# Mutating a minibinder against a Streptomyces glycine-rich domain-containing protein

Target sequence: MLTVSDLISPAAFLSVVGTVQDANPGMDGGMAQRIASEGLKFVVACAKMPDVALAPSRVVDEGWHALILHTKAYEELCASLGDFVHHYPATTRTTTTR

Starting binder: MKIKSVEEVFQALSKYFDELFADNPSDFSLNVIIHSVLAAAGEGAEEIRERIDEVEEEYISDEISEDEFRSEIESIIDEFFQ

The predicted pose of the binder on its target:
């Protein structure tokens, strides 16, 4: 079972939270933390379920966008997961039809 | 993806999310699962996904309470999945 601290340093995570807040002026810090965490969870799910085409909600996609902007942390996260999770505009998902 | 009922796919993804993470799936994680099922259903489901996104936007903007958020999502699901 995975936690946020298993996946990303506390400093990097707080930076991602700040990016979420910057994109949503006036947003409560607790909500920004939830959104960043959900974006992180989405990336992990994509990497761990390569046979399933997952689609994010817009809110979760905001957390994912915020995470991607921290490119070093994102690269390290994907490396630790063993797969680079690509974000494509409009619709993003991992599909493994065989 | 294998052909399964929408409900069976939802339950399988929910269980898998539970097994990956230490915490119970959040409402946002459950809505991702719903989005994923709807995206697989194709074009007819796009309006449903938009309605769910709008309710989430209201919730994160404090325009509706958590209880209202959950109730509205439930209503959307019931309307389209019975």
């Amino acid at each position: 079972m995975l936690t946020v601290s298993d996946l990303i340093s506390p400093a990097a995570f707080l930076s991602v939270v700040g990016t979420v807040q910057d994109a949503n002026p006036g947003m409560d810090g607790g909500m920004a933390q939830r959104i960043a965490s959900e974006g992180l969870k989405f990336v992990v799910a994509c990497a761990k379920m390569p046979d399933v085409a997952l689609a994010p909600s817009r809110v979760v996609d905001e957390g994912w966008h915020a995470l991607i902007l921290h490119t070093k942390a994102y690269e390290e996260l994907c490396a630790s997961l063993g797969d680079f999770v690509h974000h494509y505009p409009a619709t993003t998902r991992t599909t493994t039809t065989r | 993806m294998k052909i399964k009922s929408v409900e069976e796919v939802f339950q399988a993804l929910s269980k898998y999310f539970d097994e990956l993470f230490a915490d119970n799936p959040s409402d946002f994680s459950l809505n991702v699962i719903i989005h994923s099922v709807l995206a697989a259903a194709g074009e007819g489901a796009e309006e449903i996904r938009e309605r769910i996104d709008e309710v989430e936007e209201e919730y994160i903007s404090d325009e509706i309470s958590e209880d209202e958020f959950r109730s509205e999502i439930e209503s959307i699901i019931d309307e389209f999945f019975q």

All structures and binding effects here are computed predictions, not measurements.

## Step 1: isoleucine in place of His35, phenylalanine of Arg49, glutamine of Asp53, tyrosine of Ile60

Q: In the starting binder, our reference, His35 touches target Ala55 and Ser57, Arg49 grazes Ala55 and Pro56, Asp53 salt-bridges Arg58, and Ile60 rests on Met27, Met31, Ile35 and Val59. How do these mutations fare?

A: Predicted affinity decreases sharply. The binder shifts, Gln53 cannot form the salt bridge, and Tyr60 leaves target Met27, perhaps being too bulky for that hydrophobic patch.

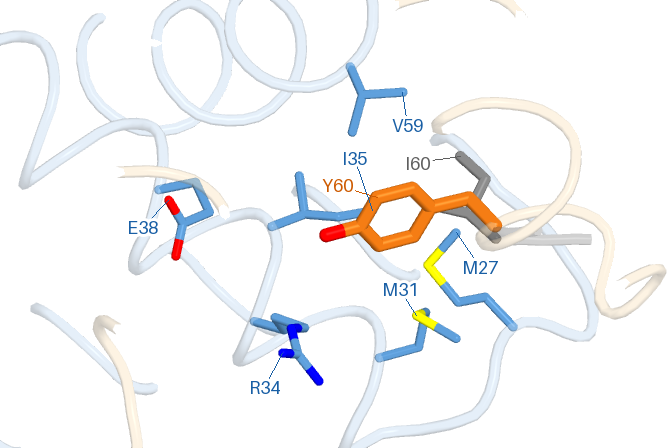
Tyrosine (orange) in place of Ile60 (gray), near target Met27, Met31 and Ile35 (blue). Throughout, dashed lines are the polar contacts of just the one model drawn; some don't hold up in repeat predictions, and the text doesn't count them.

## Step 2: glycine in place of Phe17, asparagine of Asp18, alanine of Phe21, asparagine of Ser36

Q: On the target, Phe17 covers Ala45 and Met49, Asp18 brushes Met1, Phe21 meets Lys41 and Val44, and Ser36 hydrogen-bonds to Ala55's backbone. What follows?

A: The set is computed to be strongly unfavorable. Binder positions 17, 18 and 21 lose contact, and Asn36 bonds to target Ala53 in a shifted pose. Removing two rings probably costs hydrophobic burial.

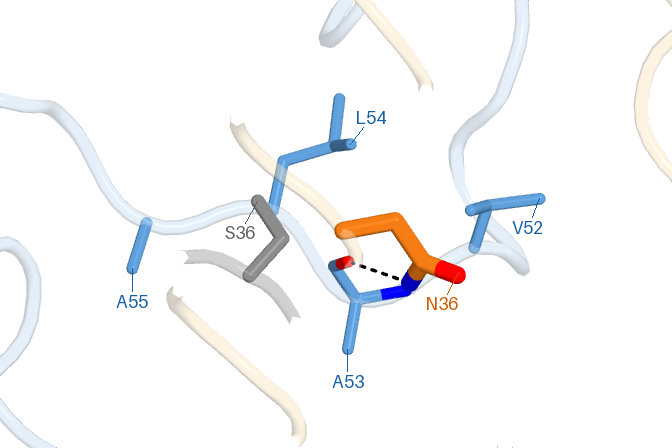
Asparagine in place of Ser36, beside target Ala53 and Ala55.

## Step 3: phenylalanine in place of Tyr16, leucine of Phe21, alanine of Ser29, aspartate of Glu50

Q: Tyr16 lies against target Lys48 and Met49, Phe21 against Lys41 and Val44; Ser29 hydrogen-bonds to Glu38, and Glu50 skims Arg58. Do modest changes matter?

A: Predicted affinity decreases. Phe16 keeps both partners, but Leu21 misses target Val44, Ala29 cannot bond to Glu38, and backbone bonds to Leu2 vanish. Any of these could contribute.

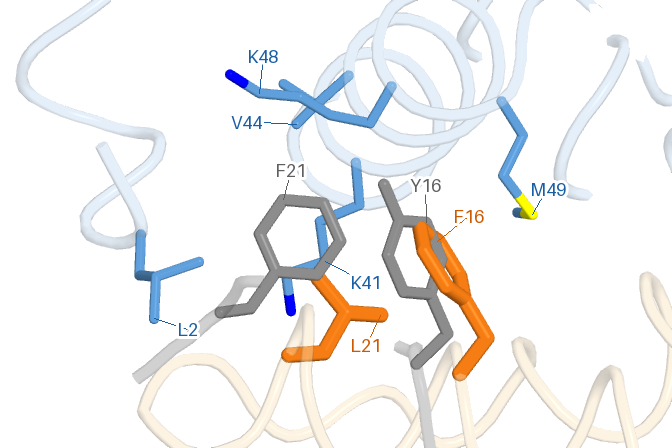
Leucine in place of Phe21 and phenylalanine of Tyr16, near target Lys41, Val44 and Met49.

## Step 4: methionine in place of Leu20, leucine of Phe28, aspartate of Glu57, methionine of Ile60

Q: Leu20 contacts target Leu2 and Lys48, Phe28 spans Met31, Arg34, Glu38 and Val59, Glu57 sits near the like-charged Glu62, and Ile60 occupies the hydrophobic patch. What happens?

A: Predicted affinity decreases greatly. Met20 loses the bond to target Leu2, Met60 leaves Met31, and Leu28 holds nothing steadily, suggesting that site needs a broad ring.

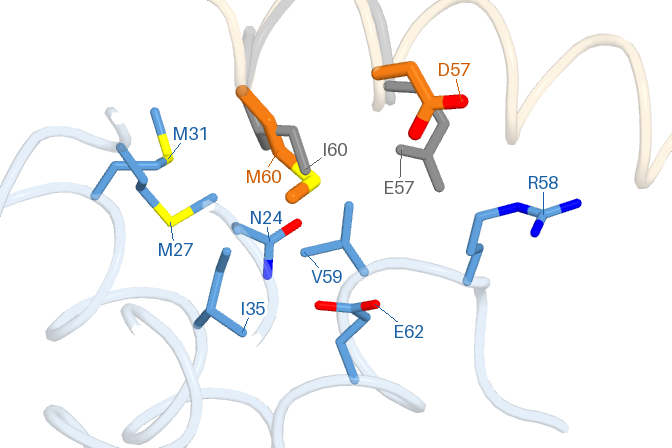
Methionine in place of Ile60 and aspartate of Glu57, near target Met27, Ile35 and Arg58.

## Step 5: glutamine in place of Phe17, aspartate of Ala22, threonine of Ser29, serine of Asp53

Q: Phe17 covers target Ala45 and Met49, Ala22 bonds to Leu2's backbone, Ser29 to Glu38, and Asp53 pairs with Arg58. What does this combination do?

A: It is computed to be highly unfavorable. Thr29 still bonds to target Glu38, but Gln17 and Asp22 disengage. Ser53 holds Arg58's backbone without the salt bridge. Lost packing and charge pairing are plausible causes.

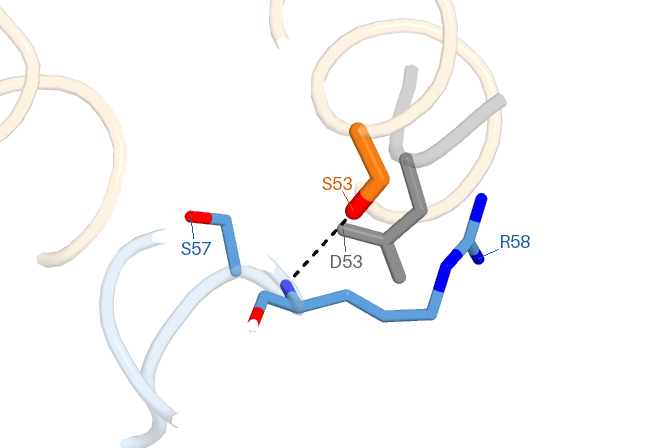
Serine in place of Asp53, beside target Ser57 and Arg58.

## Step 6: leucine in place of Tyr16, valine of Ala39, aspartate of Glu54

Q: Tyr16 leans on target Lys48 and Met49, while Ala39 only grazes Ala55, and Glu54 Arg58. Which way does this go?

A: Predicted affinity is essentially unchanged, so the reference stays. Leu16 keeps only target Met49, Val39 reaches Arg93, and Asp54 salt-bridges Arg58. These changes may be minor or may cancel.

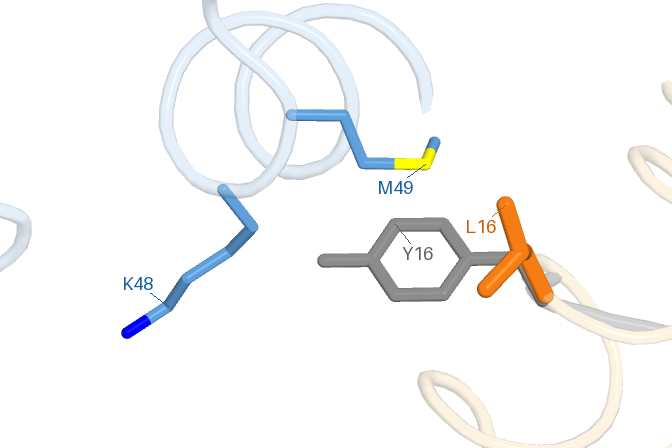
Leucine in place of Tyr16, near target Lys48 and Met49.

## Step 7: aspartate in place of Leu20, leucine of Ala22, leucine of Glu56, glutamate of Ile60

Q: Leu20 and Ala22 bond to target Leu2's backbone, Glu56 bonds to Ser57 and touches Val59, and Ile60 sits on the hydrophobic patch. Can polar and nonpolar trade places?

A: Predicted affinity decreases steeply, and no reliable binding arrangement emerges. Burying glutamate among methionines would be costly, and Leu56's side chain cannot hydrogen-bond.

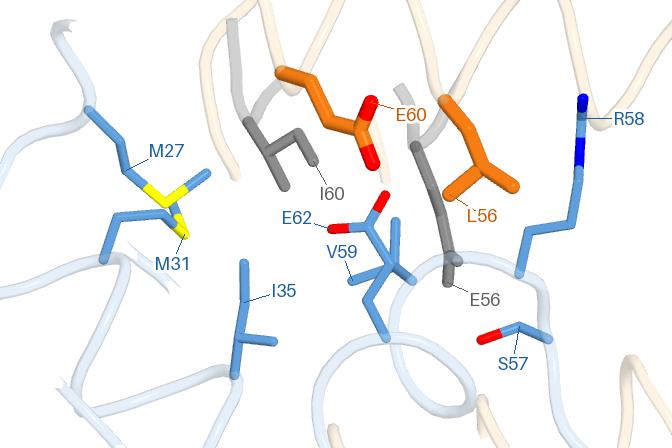
Glutamate in place of Ile60 and leucine of Glu56, overlaid on the reference pose near target Met31, Ser57 and Val59.

## Step 8: valine in place of Glu19, asparagine of Ala22, tryptophan of Tyr59, leucine of Ile60

Q: Glu19 brushes target Met1, Ala22 bonds to Leu2, Tyr59 touches Met31 and bonds to Arg34, and Ile60 fills the adjoining patch. What results?

A: The mutations are computed to be unfavorable. The binder moves: Trp59 trades target Met31 for Glu38, and Leu60 leaves Met27 and Ile35. Shape, beyond hydrophobicity, seems to matter here.

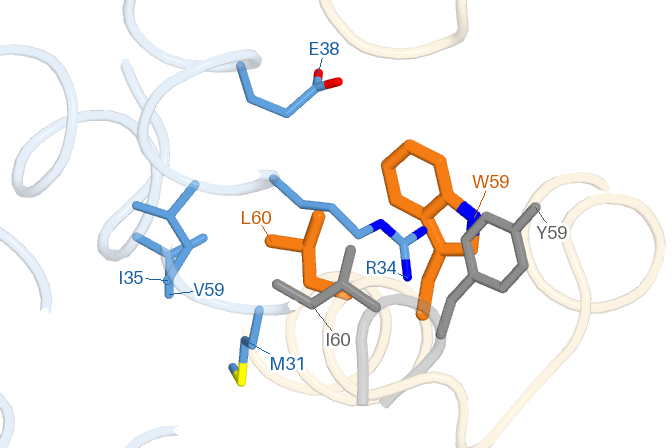
Leucine in place of Ile60 and tryptophan of Tyr59, near target Met31 and Arg34, with the old binder overlaid on the new pose.

## Step 9: aspartate in place of Ser36, glutamate of Asp53, alanine of Glu56

Q: These residues hydrogen-bond to target Ala55, Arg58 and Ser57, respectively. How does the design respond?

A: Predicted affinity decreases markedly, and the binder's placement becomes uncertain. Ala56 has no polar side chain, and Asp36 would put charge beside target Leu54, possibly disrupting the grip on this loop.

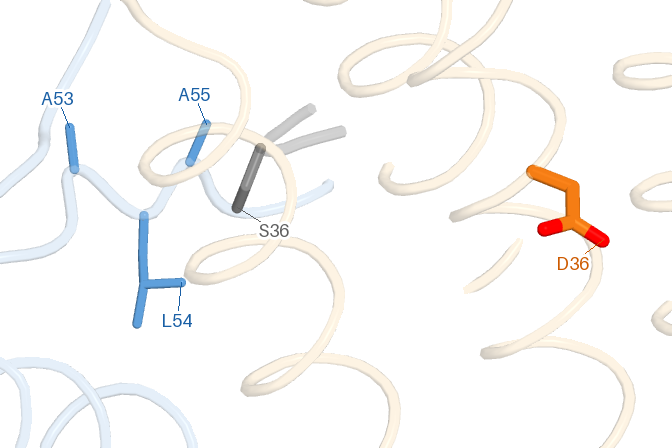
Aspartate in place of Ser36, overlaid on the reference pose near target Leu54 and Ala55.

## Step 10: glutamate in place of Asp53, methionine of Glu56, phenylalanine of Glu57

Q: Along the binder's third helix, Asp53 holds target Arg58, Glu56 holds Ser57, and Glu57 neighbors Glu62. What comes of changing them together?

A: This is computed to be very unfavorable, with no trustworthy complex. Any relief of charge repulsion may be outweighed by losing Glu56's hydrogen bond or lengthening Asp53.

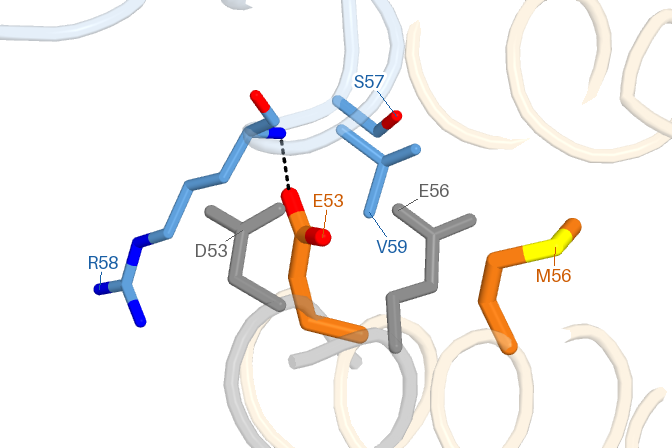
Glutamate in place of Asp53 and methionine of Glu56, near target Ser57 and Arg58.

## Step 11: aspartate in place of Phe21, tyrosine of Ser26, valine of Arg49, aspartate of Glu50

Q: Phe21 rests on target Lys41 and Val44, and Ser26 bonds to Glu38; Arg49 and Glu50 are at the fringe. What is the effect?

A: Predicted affinity decreases by a wide margin. The pose changes, and none of the new residues makes lasting contact. Asp21 does not pair with target Lys41, which apparently offers a packing surface here.

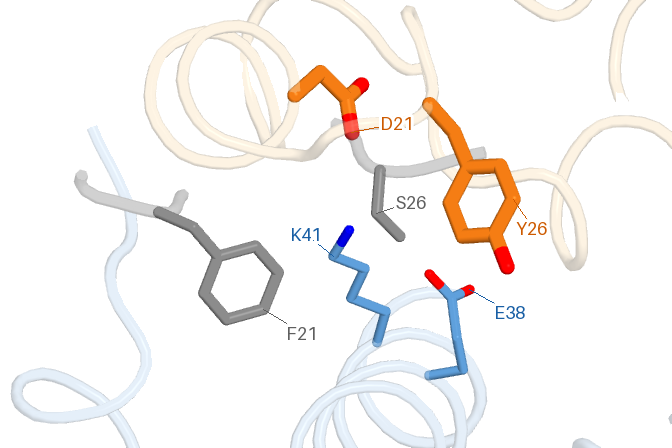
Aspartate in place of Phe21 and tyrosine of Ser26, near target Glu38 and Lys41, with the old binder overlaid on the new pose.

## Step 12: glutamate in place of Asp18, isoleucine of Glu19, arginine of Glu56

Q: Asp18 and Glu19 skim target Met1, while Glu56 engages Ser57 and Val59. What if its charge is reversed alongside these other mutations?

A: The trio is computed to be strongly unfavorable, yielding no dependable pose. Arg56 is the likeliest cause, since it would bring positive charge near target Arg58.

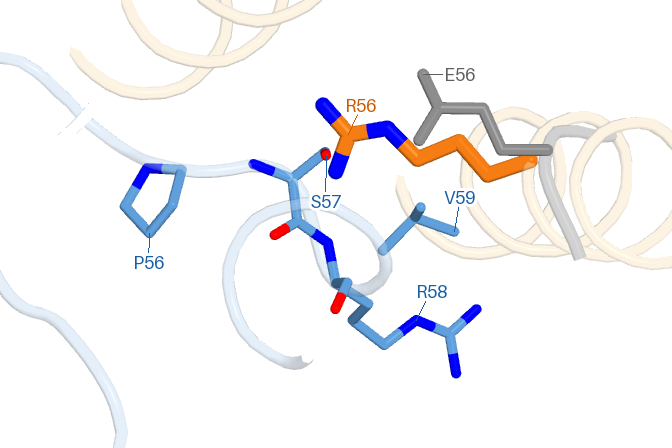
Arginine in place of Glu56, overlaid on the reference pose near target Ser57 and Arg58.

## Step 13: tyrosine in place of Leu13, methionine of Ser26, valine of Arg49

Q: Leu13 nestles against target Met49 and Val52, Ser26 bonds to Glu38, and Arg49 grazes Ala55 and Pro56. How do the replacements compare?

A: Predicted affinity decreases. Tyr13 keeps only target Met49, and Met26 gives up the hydrogen bond; both may fit less well. Val49 makes no stable contact.

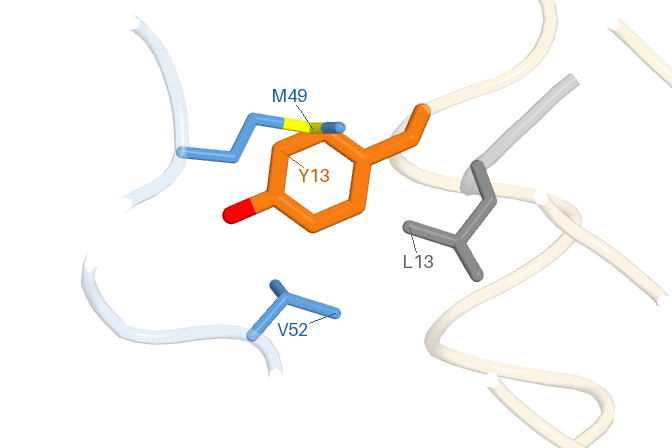
Tyrosine in place of Leu13, near target Met49 and Val52.

## Step 14: asparagine in place of Leu20, glutamate of Ser29, isoleucine of Val32, tyrosine of Arg70

Q: Leu20 contacts target Leu2 and Lys48, Ser29 bonds to Glu38, Val32 meets Phe42 and Val60, and Arg70 has no regular partner. What changes?

A: Predicted affinity decreases heavily. In a displaced pose, Asn20 only brushes the target's N-terminus, while Glu29 and Ile32 lose contact. Glu29 may repel target Glu38, and Ile32 may crowd its site.

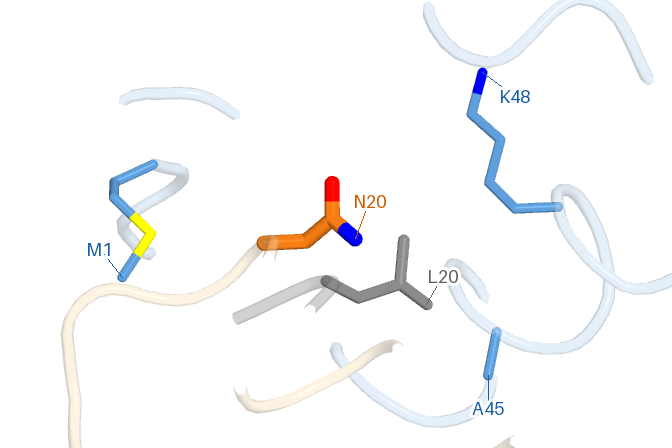
Asparagine in place of Leu20, near target Met1, Ala45 and Lys48.

## Step 15: glutamine in place of Tyr16, glycine of Ala22, histidine of Ala45, tyrosine of Arg49

Q: Tyr16 touches target Lys48 and Met49, and Ala22 bonds to Leu2; the binder's Ala45 and Arg49 make little or no contact. What happens?

A: Predicted affinity increases, and this design becomes the reference. Gln16 retains target Met49, Gly22 grazes Met1, and His45 and Tyr49 have no steady partners, which explains little. The benefit may be indirect: binder Phe17 gains target Leu54, Ser26 bonds to Lys41, and Phe28 exchanges Met31 for Val60.

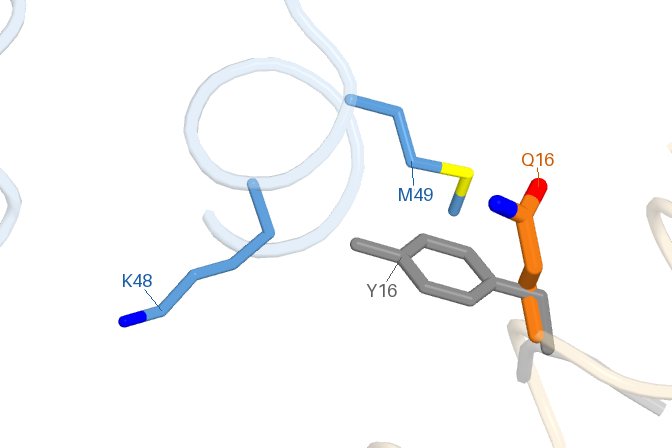
Glutamine in place of Tyr16, near target Lys48 and Met49.

## Step 16: glutamate in place of Asp23, asparagine of His35, valine of Ile60

Q: In the new reference, Asp23 salt-bridges target Lys41 but lies near Glu38, His35 touches Ala55 and Ser57, and Ile60 covers the hydrophobic patch. How do these mutations fare?

A: They are computed to be favorable and are carried forward. Glu23 sheds both the salt bridge and the repulsion, Asn35 bonds to target Pro56's backbone, and binder Val60 keeps all of isoleucine's partners. The added bond may help, though no mutation is tested alone.

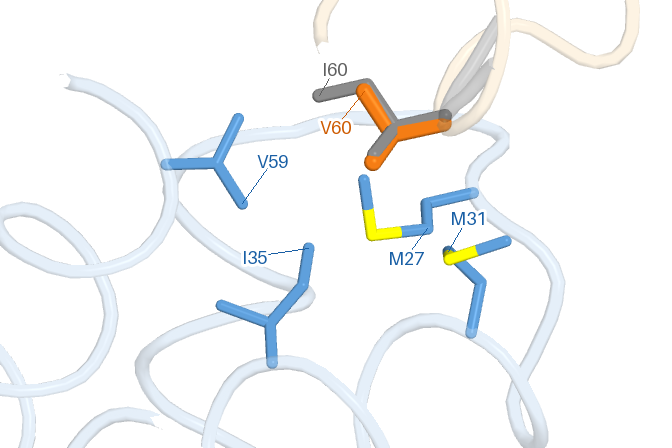
Valine in place of Ile60, against target Met27, Met31, Ile35 and Val59.

## The resulting design

The best design combines the mutations of steps 15 and 16, with predicted affinity far above the starting binder's.

Final binder: MKIKSVEEVFQALSKQFDELFGENPSDFSLNVIINSVLAAAGEGHEEIYERIDEVEEEYVSDEISEDEFRSEIESIIDEFFQ

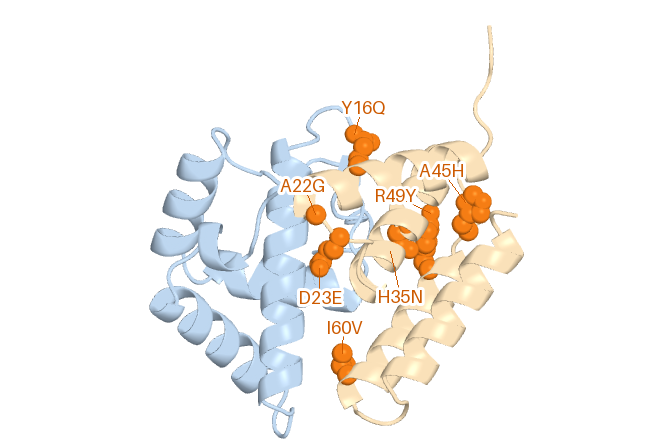
The final complex, with the target pale blue, the binder pale orange and mutated side chains as orange spheres.

## What this target wants

Because mutations come in groups, preferences at single positions are inferences. The predictions favor a hydrophobic first helix: binder Leu13, Phe17, Leu20 and Phe21 against the target's surface from Lys41 to Leu54. Position 16 need not be aromatic. In the second helix they favor Phe28's ring, a compact Val32 against target Phe42, and small, uncharged polar residues at 35 and 36 that bond to the backbone of target Pro56 and Ala55. Binder Ser26 supplies a bond to target Glu38.

In the third helix, they favor Asp53 and Glu56 gripping target Arg58 and Ser57, Tyr59 beside Met31 and Arg34, and valine or isoleucine at 60 on the hydrophobic patch. They argue against removing the phenylalanine rings, putting charge at hydrophobic sites, enlarging position 60, or replacing Asp53 or Glu56.